The target was septation protein SpoVG from an unclassified Candidatus Omnitrophota bacterium, or possibly one domain of it: MLNFTVKRLYRFDGEGSLKAIADVAIGEEFLVKGFRVVEGKKGIFVSGPQQAGNDGKWYPTAYPLNDEIKKELEKVVMEAFGNGE

The starting binder was an antibody Fv: VH: DVQLQESGPSLVKPSQTLSLTCSVTGDSRKKYPWSWIRKFPGNRLEYMGFVYYSGRARYNPSLKSRISITRDTSKNQYYLDLNSVTTEDTATYYCANGLGIYWGQGTLVTVSA VL: DIVLTQSPATLSVTPGNSVSLSCRASQSISFLLHWYQQKSHESPRLLIKYADTLNSGIPSRFSGSGSGTDFTLSINSVETEDFGMYFCQQFYNLLSTFGGGTKLEIK

Here is the predicted structure of the unmutated complex.
Amino acid sequence: MLNFTVKRLYRFDGEGSLKAIADVAIGEEFLVKGFRVVEGKKGIFVSGPQQAGNDGKWYPTAYPLNDEIKKELEKVVMEAFGNGE
Amino acid sequence: DVQLQESGPSLVKPSQTLSLTCSVTGDSRKKYPWSWIRKFPGNRLEYMGFVYYSGRARYNPSLKSRISITRDTSKNQYYLDLNSVTTEDTATYYCANGLGIYWGQGTLVTVSA
Amino acid sequence: DIVLTQSPATLSVTPGNSVSLSCRASQSISFLLHWYQQKSHESPRLLIKYADTLNSGIPSRFSGSGSGTDFTLSINSVETEDFGMYFCQQFYNLLSTFGGGTKLEIK
Repeated sequence: MLNFTVKRLYRFDGEGSLKAIADVAIGEEFLVKGFRVVEGKKGIFVSGPQQAGNDGKWYPTAYPLNDEIKKELEKVVMEAFGNGE
Repeated sequence: DVQLQESGPSLVKPSQTLSLTCSVTGDSRKKYPWSWIRKFPGNRLEYMGFVYYSGRARYNPSLKSRISITRDTSKNQYYLDLNSVTTEDTATYYCANGLGIYWGQGTLVTVSA
Repeated sequence: DIVLTQSPATLSVTPGNSVSLSCRASQSISFLLHWYQQKSHESPRLLIKYADTLNSGIPSRFSGSGSGTDFTLSINSVETEDFGMYFCQQFYNLLSTFGGGTKLEIK
């Protein structure tokens, strides 16, 4: 199982849906920036880094390749969001 | 470690304002949102609201017109004011970090004539 | 509001036996659920974070499972110190809610 560590998290405490951005280290050796904590209409969730394509759609730039890793990555980000750091 | 301690009156009369203080010690560098939770007789827990480090707060809609949660970051203290109390506000009041990982020991507040 | 329904309300068990406690959410809450133990005259003690992550210092006989709407707290080989109240909490909404609790008592 890959090891994920949130190295930085910036909280937004305003009225918008974006509640945090986070930078996540993989194995303490590779940093991925731009994970987001978003308060949607149904509830709060984690979104990975994305960029707009020429078609106006958003495409992930770094993402987990299986659901087990996806869940673990999202938990690490949510834990940092809830606990500080 | 982070330690939380609630303080304030144990008895409040109906129609008055209940005011409680949460004092936080330990690793105060962390900028947690801080919340208040209460436990009614009969073991029902109610999340009352929270305050961000910036001072912006969000409240349980059932309490919205009566509740204020504030803070003084220089003292590392967080405050609950609940206006116009009734006997139905009798409960044990807890402060906690925003997702409930650290809890205070709780303080029983009785609302009685 | 997201309602959490805990069952059973009371669970009687002989020490040494294993038990499972249920928490059901009125809508999907993903993995955003904590489990707490609360003994008489004590504050709640966080047992399980994020549905299935054991909190630091909690005995390994406690485990959590589930995602979406159905969540389970399991206690293998219940010890006498485990009797008390157990609550689930969701924070899928930032103004979170708690379940009604399960009382674990000696049979």

The site combined a helical stretch from K71 to N83, strand residues R11, K19, E39 and I44, and loop residues including D13 to E15, K42 and G43. Binder residues are marked VH or VL and numbered sequentially along each chain; unmarked residues belong to the target. All complexes were modeled, and all binding outcomes were predicted from them, not measured. Each candidate was made from the best design so far, called the parent.

## Candidate 1: VH I101→T

VH I101, in CDR-H3, lay against N83. Versus the parent, the I101→T variant was probably the stronger binder. Threonine hydrogen-bonded to N83, although VL Q27 lost its bond to the K42 backbone. A small hydroxyl-bearing side chain likely suited this polar neighbor better than a hydrocarbon did. The mutation was carried forward.

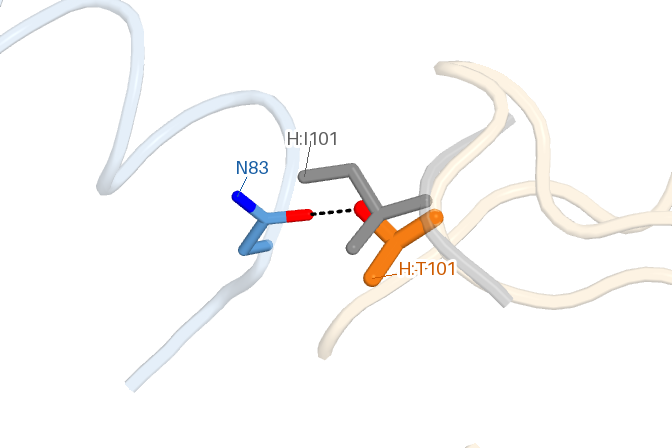
VH I101→T beside N83, with the old side chain gray, the new one orange and the target's residues blue. Throughout, dashed lines are the polar contacts of just the one model drawn; the text follows the consensus of the predictions, so the two can differ.

## Candidate 2: VL L32→V

VL L32, in CDR-L1, rested on M78. By the model's reckoning, the variant was a far weaker binder than the parent. Valine still reached M78, but VH Y32 and VH T101 lost their hydrogen bonds to N83, despite some new packing elsewhere. The shorter side chain may have changed how the Fv sat on the helix. Leucine stayed.

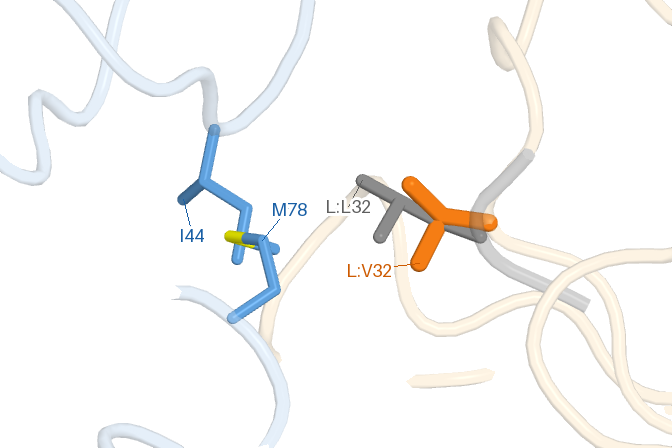
VL L32→V with I44 and M78.

## Candidate 3: VH R58→Y

VH R58, in CDR-H2, formed a salt bridge with E39 while lying near the like-charged K19. R58→Y was expected to weaken binding greatly. No reliable complex emerged, so the tyrosine's contacts were unknown. Losing the salt bridge probably outweighed any relief from repulsion, and arginine was retained.

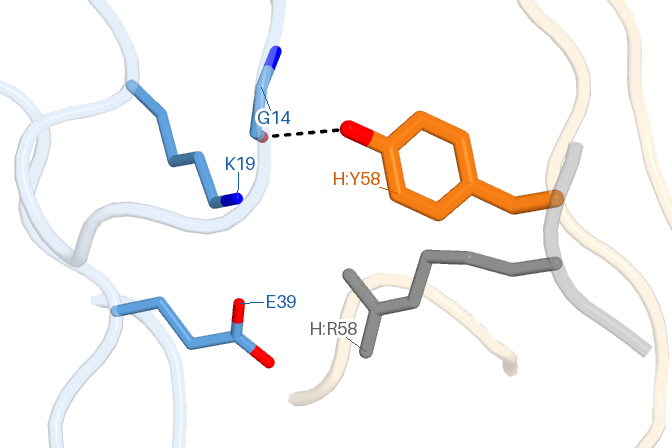
VH R58→Y with G14, K19 and E39.

## Candidate 4: VL L94→F

VL L94, in CDR-L3, contacted E39 and I44. In predicted binding, the candidate underperformed the parent. Phenylalanine kept the contact with E39 but not with I44, and several VH contacts shifted. The flat ring perhaps fitted against I44 less well than leucine, which was kept.

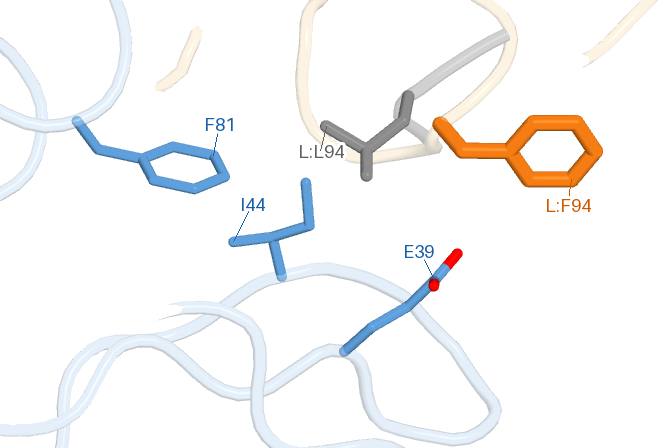
VL L94→F with E39, I44 and F81.

## Candidate 5: VL N93→Q

VL N93, in CDR-L3, only grazed K42 and G43. The mutation was computed to have little effect on binding. Glutamine brushed K42 alone, and VH Y32 lost its bond to the N83 backbone. Lengthening an amide at the margin of the interface apparently offered nothing, and the parent stood.

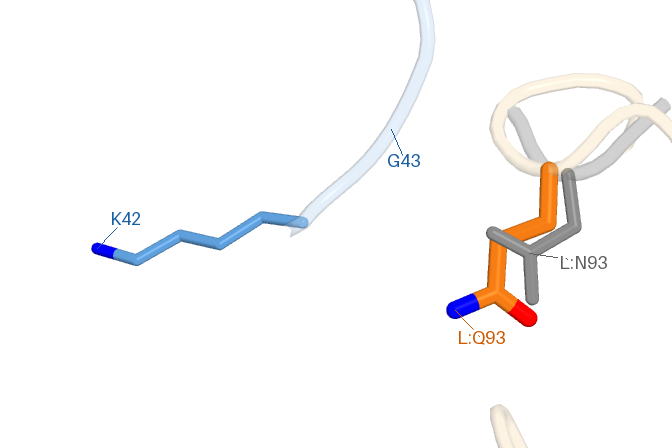
VL N93→Q with K42 and G43.

## Candidate 6: VH R58→W

VH R58 was still paired with E39, close to K19. Under R58→W, predicted binding was much worse. As with tyrosine, the Fv could not be placed with confidence. Both aromatics lacked the charge and flexibility of arginine, which suggested that bulk could not replace the ion pair. The candidate was dropped.

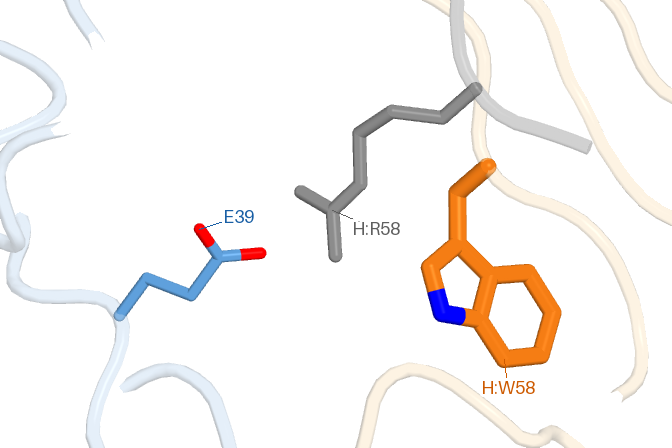
VH R58→W with E39.

## Candidate 7: VL F91→R

VL F91, in CDR-L3, made only glancing contact with I44. Against the parent, this variant was probably a far weaker binder. Arginine made equally slight contact, while VH Y32 and VH T101 lost their bonds to N83. The local contacts did not explain so large a change, though the ring may have supported the surrounding loops. Phenylalanine remained.

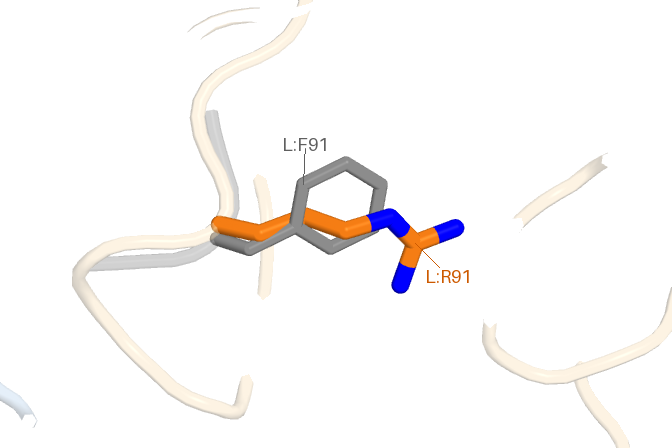
VL F91→R, with no target residue near enough to be drawn.

## Candidate 8: VL D52→N

VL D52, in CDR-L2, formed salt bridges with K71 and K75. The model judged the variant much weaker than the parent. Asparagine kept only a hydrogen bond to K75; VL F31 lost contact with K71, and VH T101 lost its bond to N83. Since the two side chains are similar in size, the missing charge was the likely cause. Aspartate was kept.

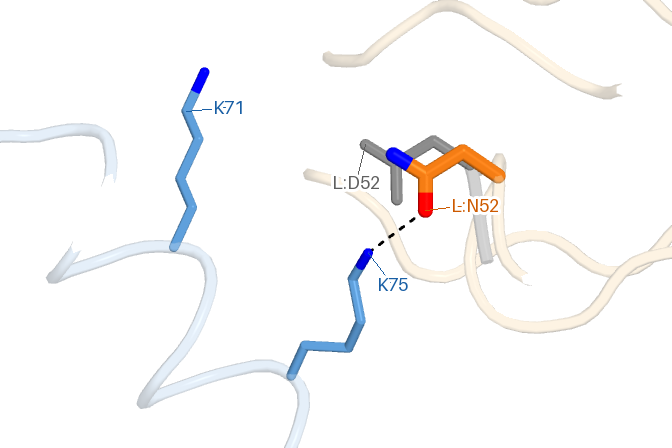
VL D52→N with K71 and K75.

## Candidate 9: VH R56→S

VH R56, in CDR-H2, hydrogen-bonded to the D13 backbone and lay against G14. R56→S was expected to leave binding about as it was. Serine merely brushed E15, and VH S54 lost its bond to D13, while VH K31 gained one to the N83 backbone. Either the loop contacts mattered little or gains elsewhere offset them. The parent was unchanged.

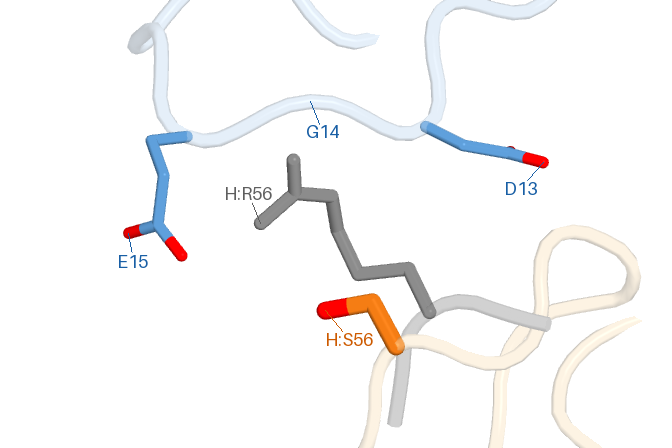
VH R56→S with D13, G14 and E15.

## Candidate 10: VL Y50→I

VL Y50, in CDR-L2, lay across K75, M78 and E79 and hydrogen-bonded to the M78 backbone. The candidate's predicted standing was far below the parent's. Modeling gave no trustworthy arrangement of the complex. Isoleucine presumably could replace neither the broad ring nor its hydroxyl, and it was not adopted.

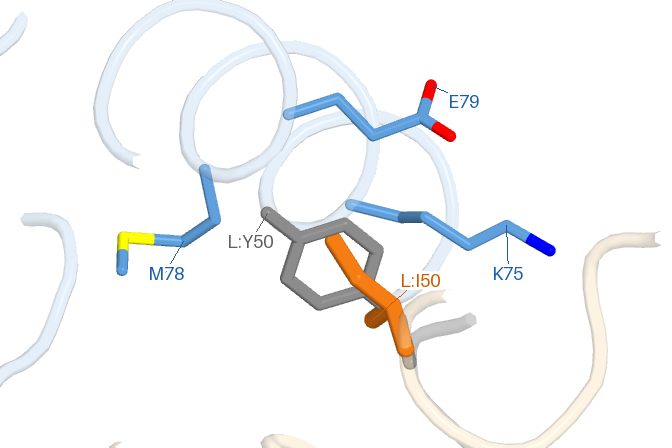
VL Y50→I with K75, M78 and E79.

## Candidate 11: VL Y92→E

VL Y92, in CDR-L3, rested on K42 and G43, and its backbone hydrogen-bonded to that of I44. The mutation was predicted to be strongly unfavorable. The binding mode became uncertain, leaving no new contacts to inspect. Although glutamate might in principle pair with K42, the ring's packing was probably needed to hold the two backbones together. Tyrosine stayed.

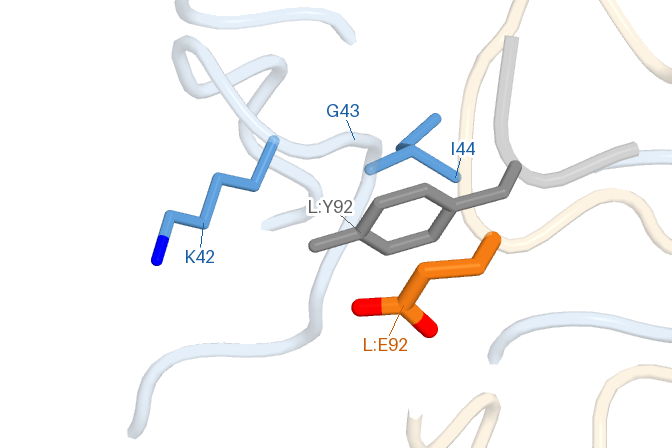
VL Y92→E with K42, G43 and I44.

## Candidate 12: VL D52→E

VL D52 still bridged K71 and K75. With glutamate in its place, computed binding was far worse. No dependable complex was obtained, although the charge was preserved. Together with the asparagine result, this suggested that the position needed both a negative charge and a short reach. The mutation was discarded.

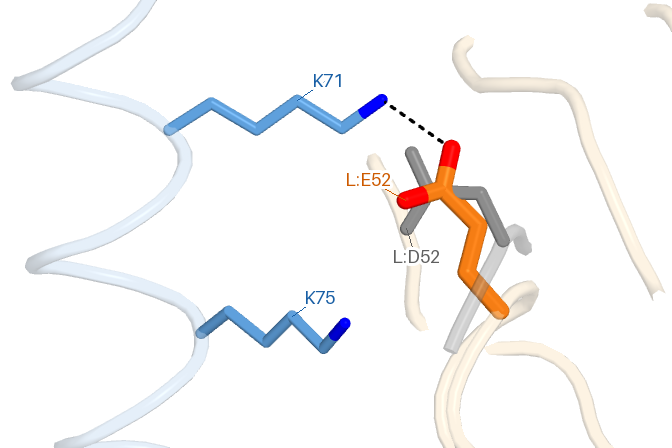
VL D52→E with K71 and K75.

## Candidate 13: VL F31→I

VL F31, in CDR-L1, lay against K71, E74 and K75. Compared with the parent, the variant was probably the stronger binder. Isoleucine touched the same residues. Elsewhere, VH K31 replaced VH Y32 in bonding to the N83 backbone, VH Y32 gained contact with R11 and F81, and VL Y50 lost its bond to M78. The smaller side chain may have settled better on the helix, but the contacts gave no clear explanation, as similar VH shifts had accompanied VH R56→S. This candidate became the parent.

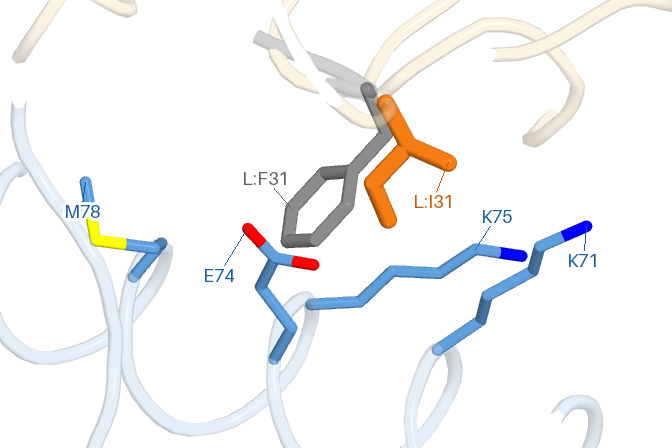
VL F31→I with K71, E74, K75 and M78.

## Candidate 14: VH L99→F

VH L99, in CDR-H3, rested on G82. In the model's estimate, the variant was about as good a binder as the parent. Phenylalanine also reached M78 and F81, and its backbone bonded to N83, but VH K31 lost its hold on N83 and VH K30 its contact with E85. Gains and losses seemed to cancel, so leucine was retained.

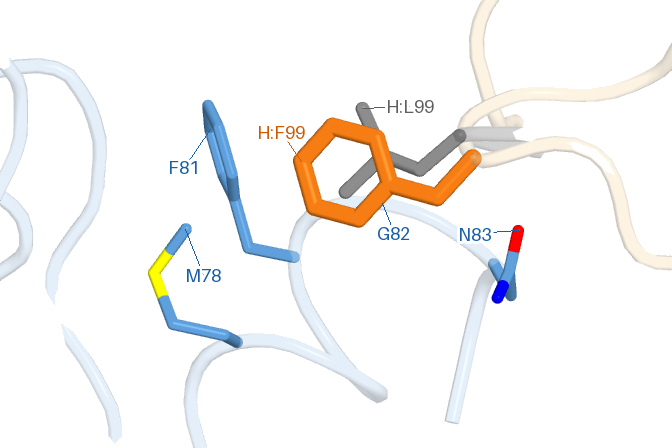
VH L99→F with M78, F81, G82 and N83.

## Candidate 15: VH P33→F

VH P33, in CDR-H1, had no lasting contact with the target. P33→F was expected to improve binding. The new ring lay against F81 and G82, while neighboring VH Y32 gave up its contacts with them. Phenylalanine probably covered this nonpolar patch at the helix end more effectively, although removing proline may also have relaxed the loop. The mutation was carried forward.

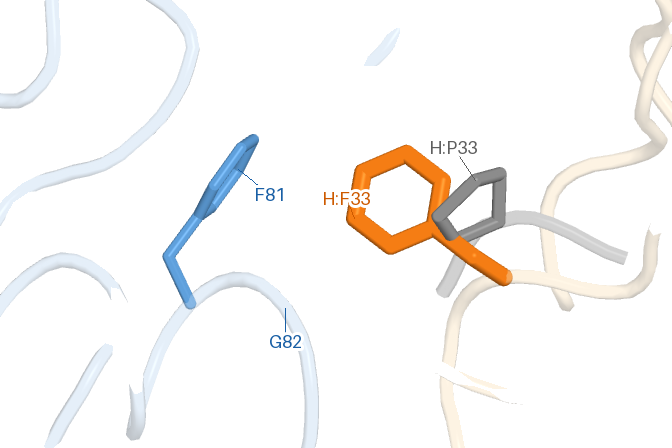
VH P33→F with F81 and G82.

## Candidate 16: VL Y50→T

In this parent, VL Y50 covered K75, M78 and E79 and hydrogen-bonded to both the backbone and side chain of E79. The candidate was predicted to fall far short of the parent. Threonine touched only K75, and VH F33 lost contact with G82. Like isoleucine, it was probably too short to span the helix face, and its hydroxyl made no bond to E79. Tyrosine was kept.

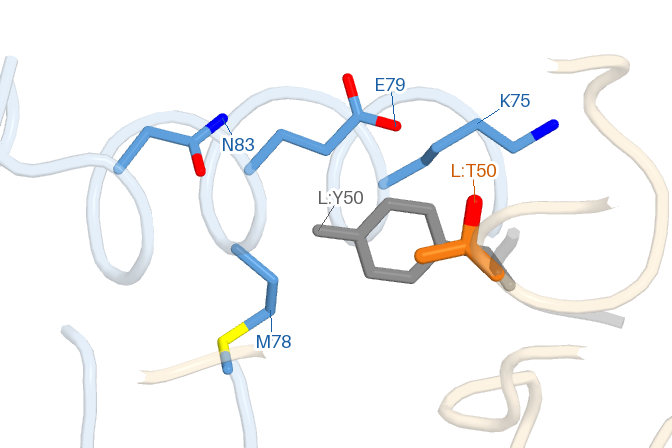
VL Y50→T with K75, M78, E79 and N83.

## The resulting design

The best design was candidate 15, carrying VH P33→F + VH I101→T + VL F31→I. It was predicted to bind far better than the start, with a confidently modeled interface.

Its sequence was: VH: DVQLQESGPSLVKPSQTLSLTCSVTGDSRKKYFWSWIRKFPGNRLEYMGFVYYSGRARYNPSLKSRISITRDTSKNQYYLDLNSVTTEDTATYYCANGLGTYWGQGTLVTVSA VL: DIVLTQSPATLSVTPGNSVSLSCRASQSISILLHWYQQKSHESPRLLIKYADTLNSGIPSRFSGSGSGTDFTLSINSVETEDFGMYFCQQFYNLLSTFGGGTKLEIK

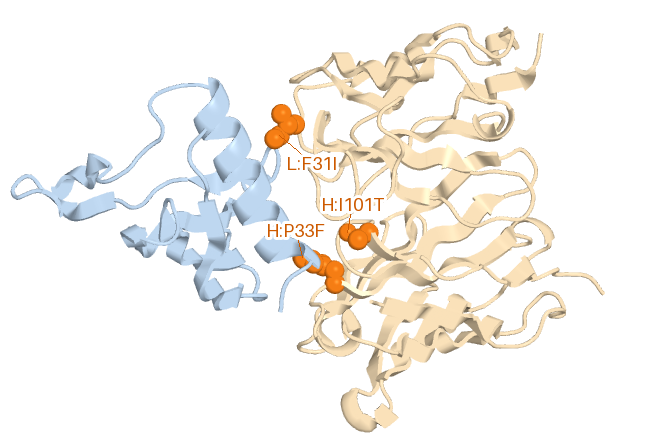
The whole final complex, with the target pale blue, the binder pale orange and the side chains that differ from the start as orange spheres.

Along the helix, the predictions favored tyrosine at VL 50 across K75, M78 and E79, aspartate at VL 52 facing the lysines, leucine at VL 32 on M78, and isoleucine over phenylalanine at VL 31. At the helix end, they favored an aromatic ring at VH 33 against F81 and G82, and a small hydrogen-bonding side chain at VH 101 for N83. Toward the strands, they favored arginine at VH 58 for E39, aromatics at VL 91 and VL 92, and leucine at VL 94 beside I44.

VH 56, VH 99 and VL 93 each tolerated the replacement tried, without predicted gain. The changes to avoid were neutralizing VH 58, neutralizing or lengthening VL 52, shrinking VL 32 or VL 50, enlarging VL 94, and trading the CDR-L3 rings for charged side chains.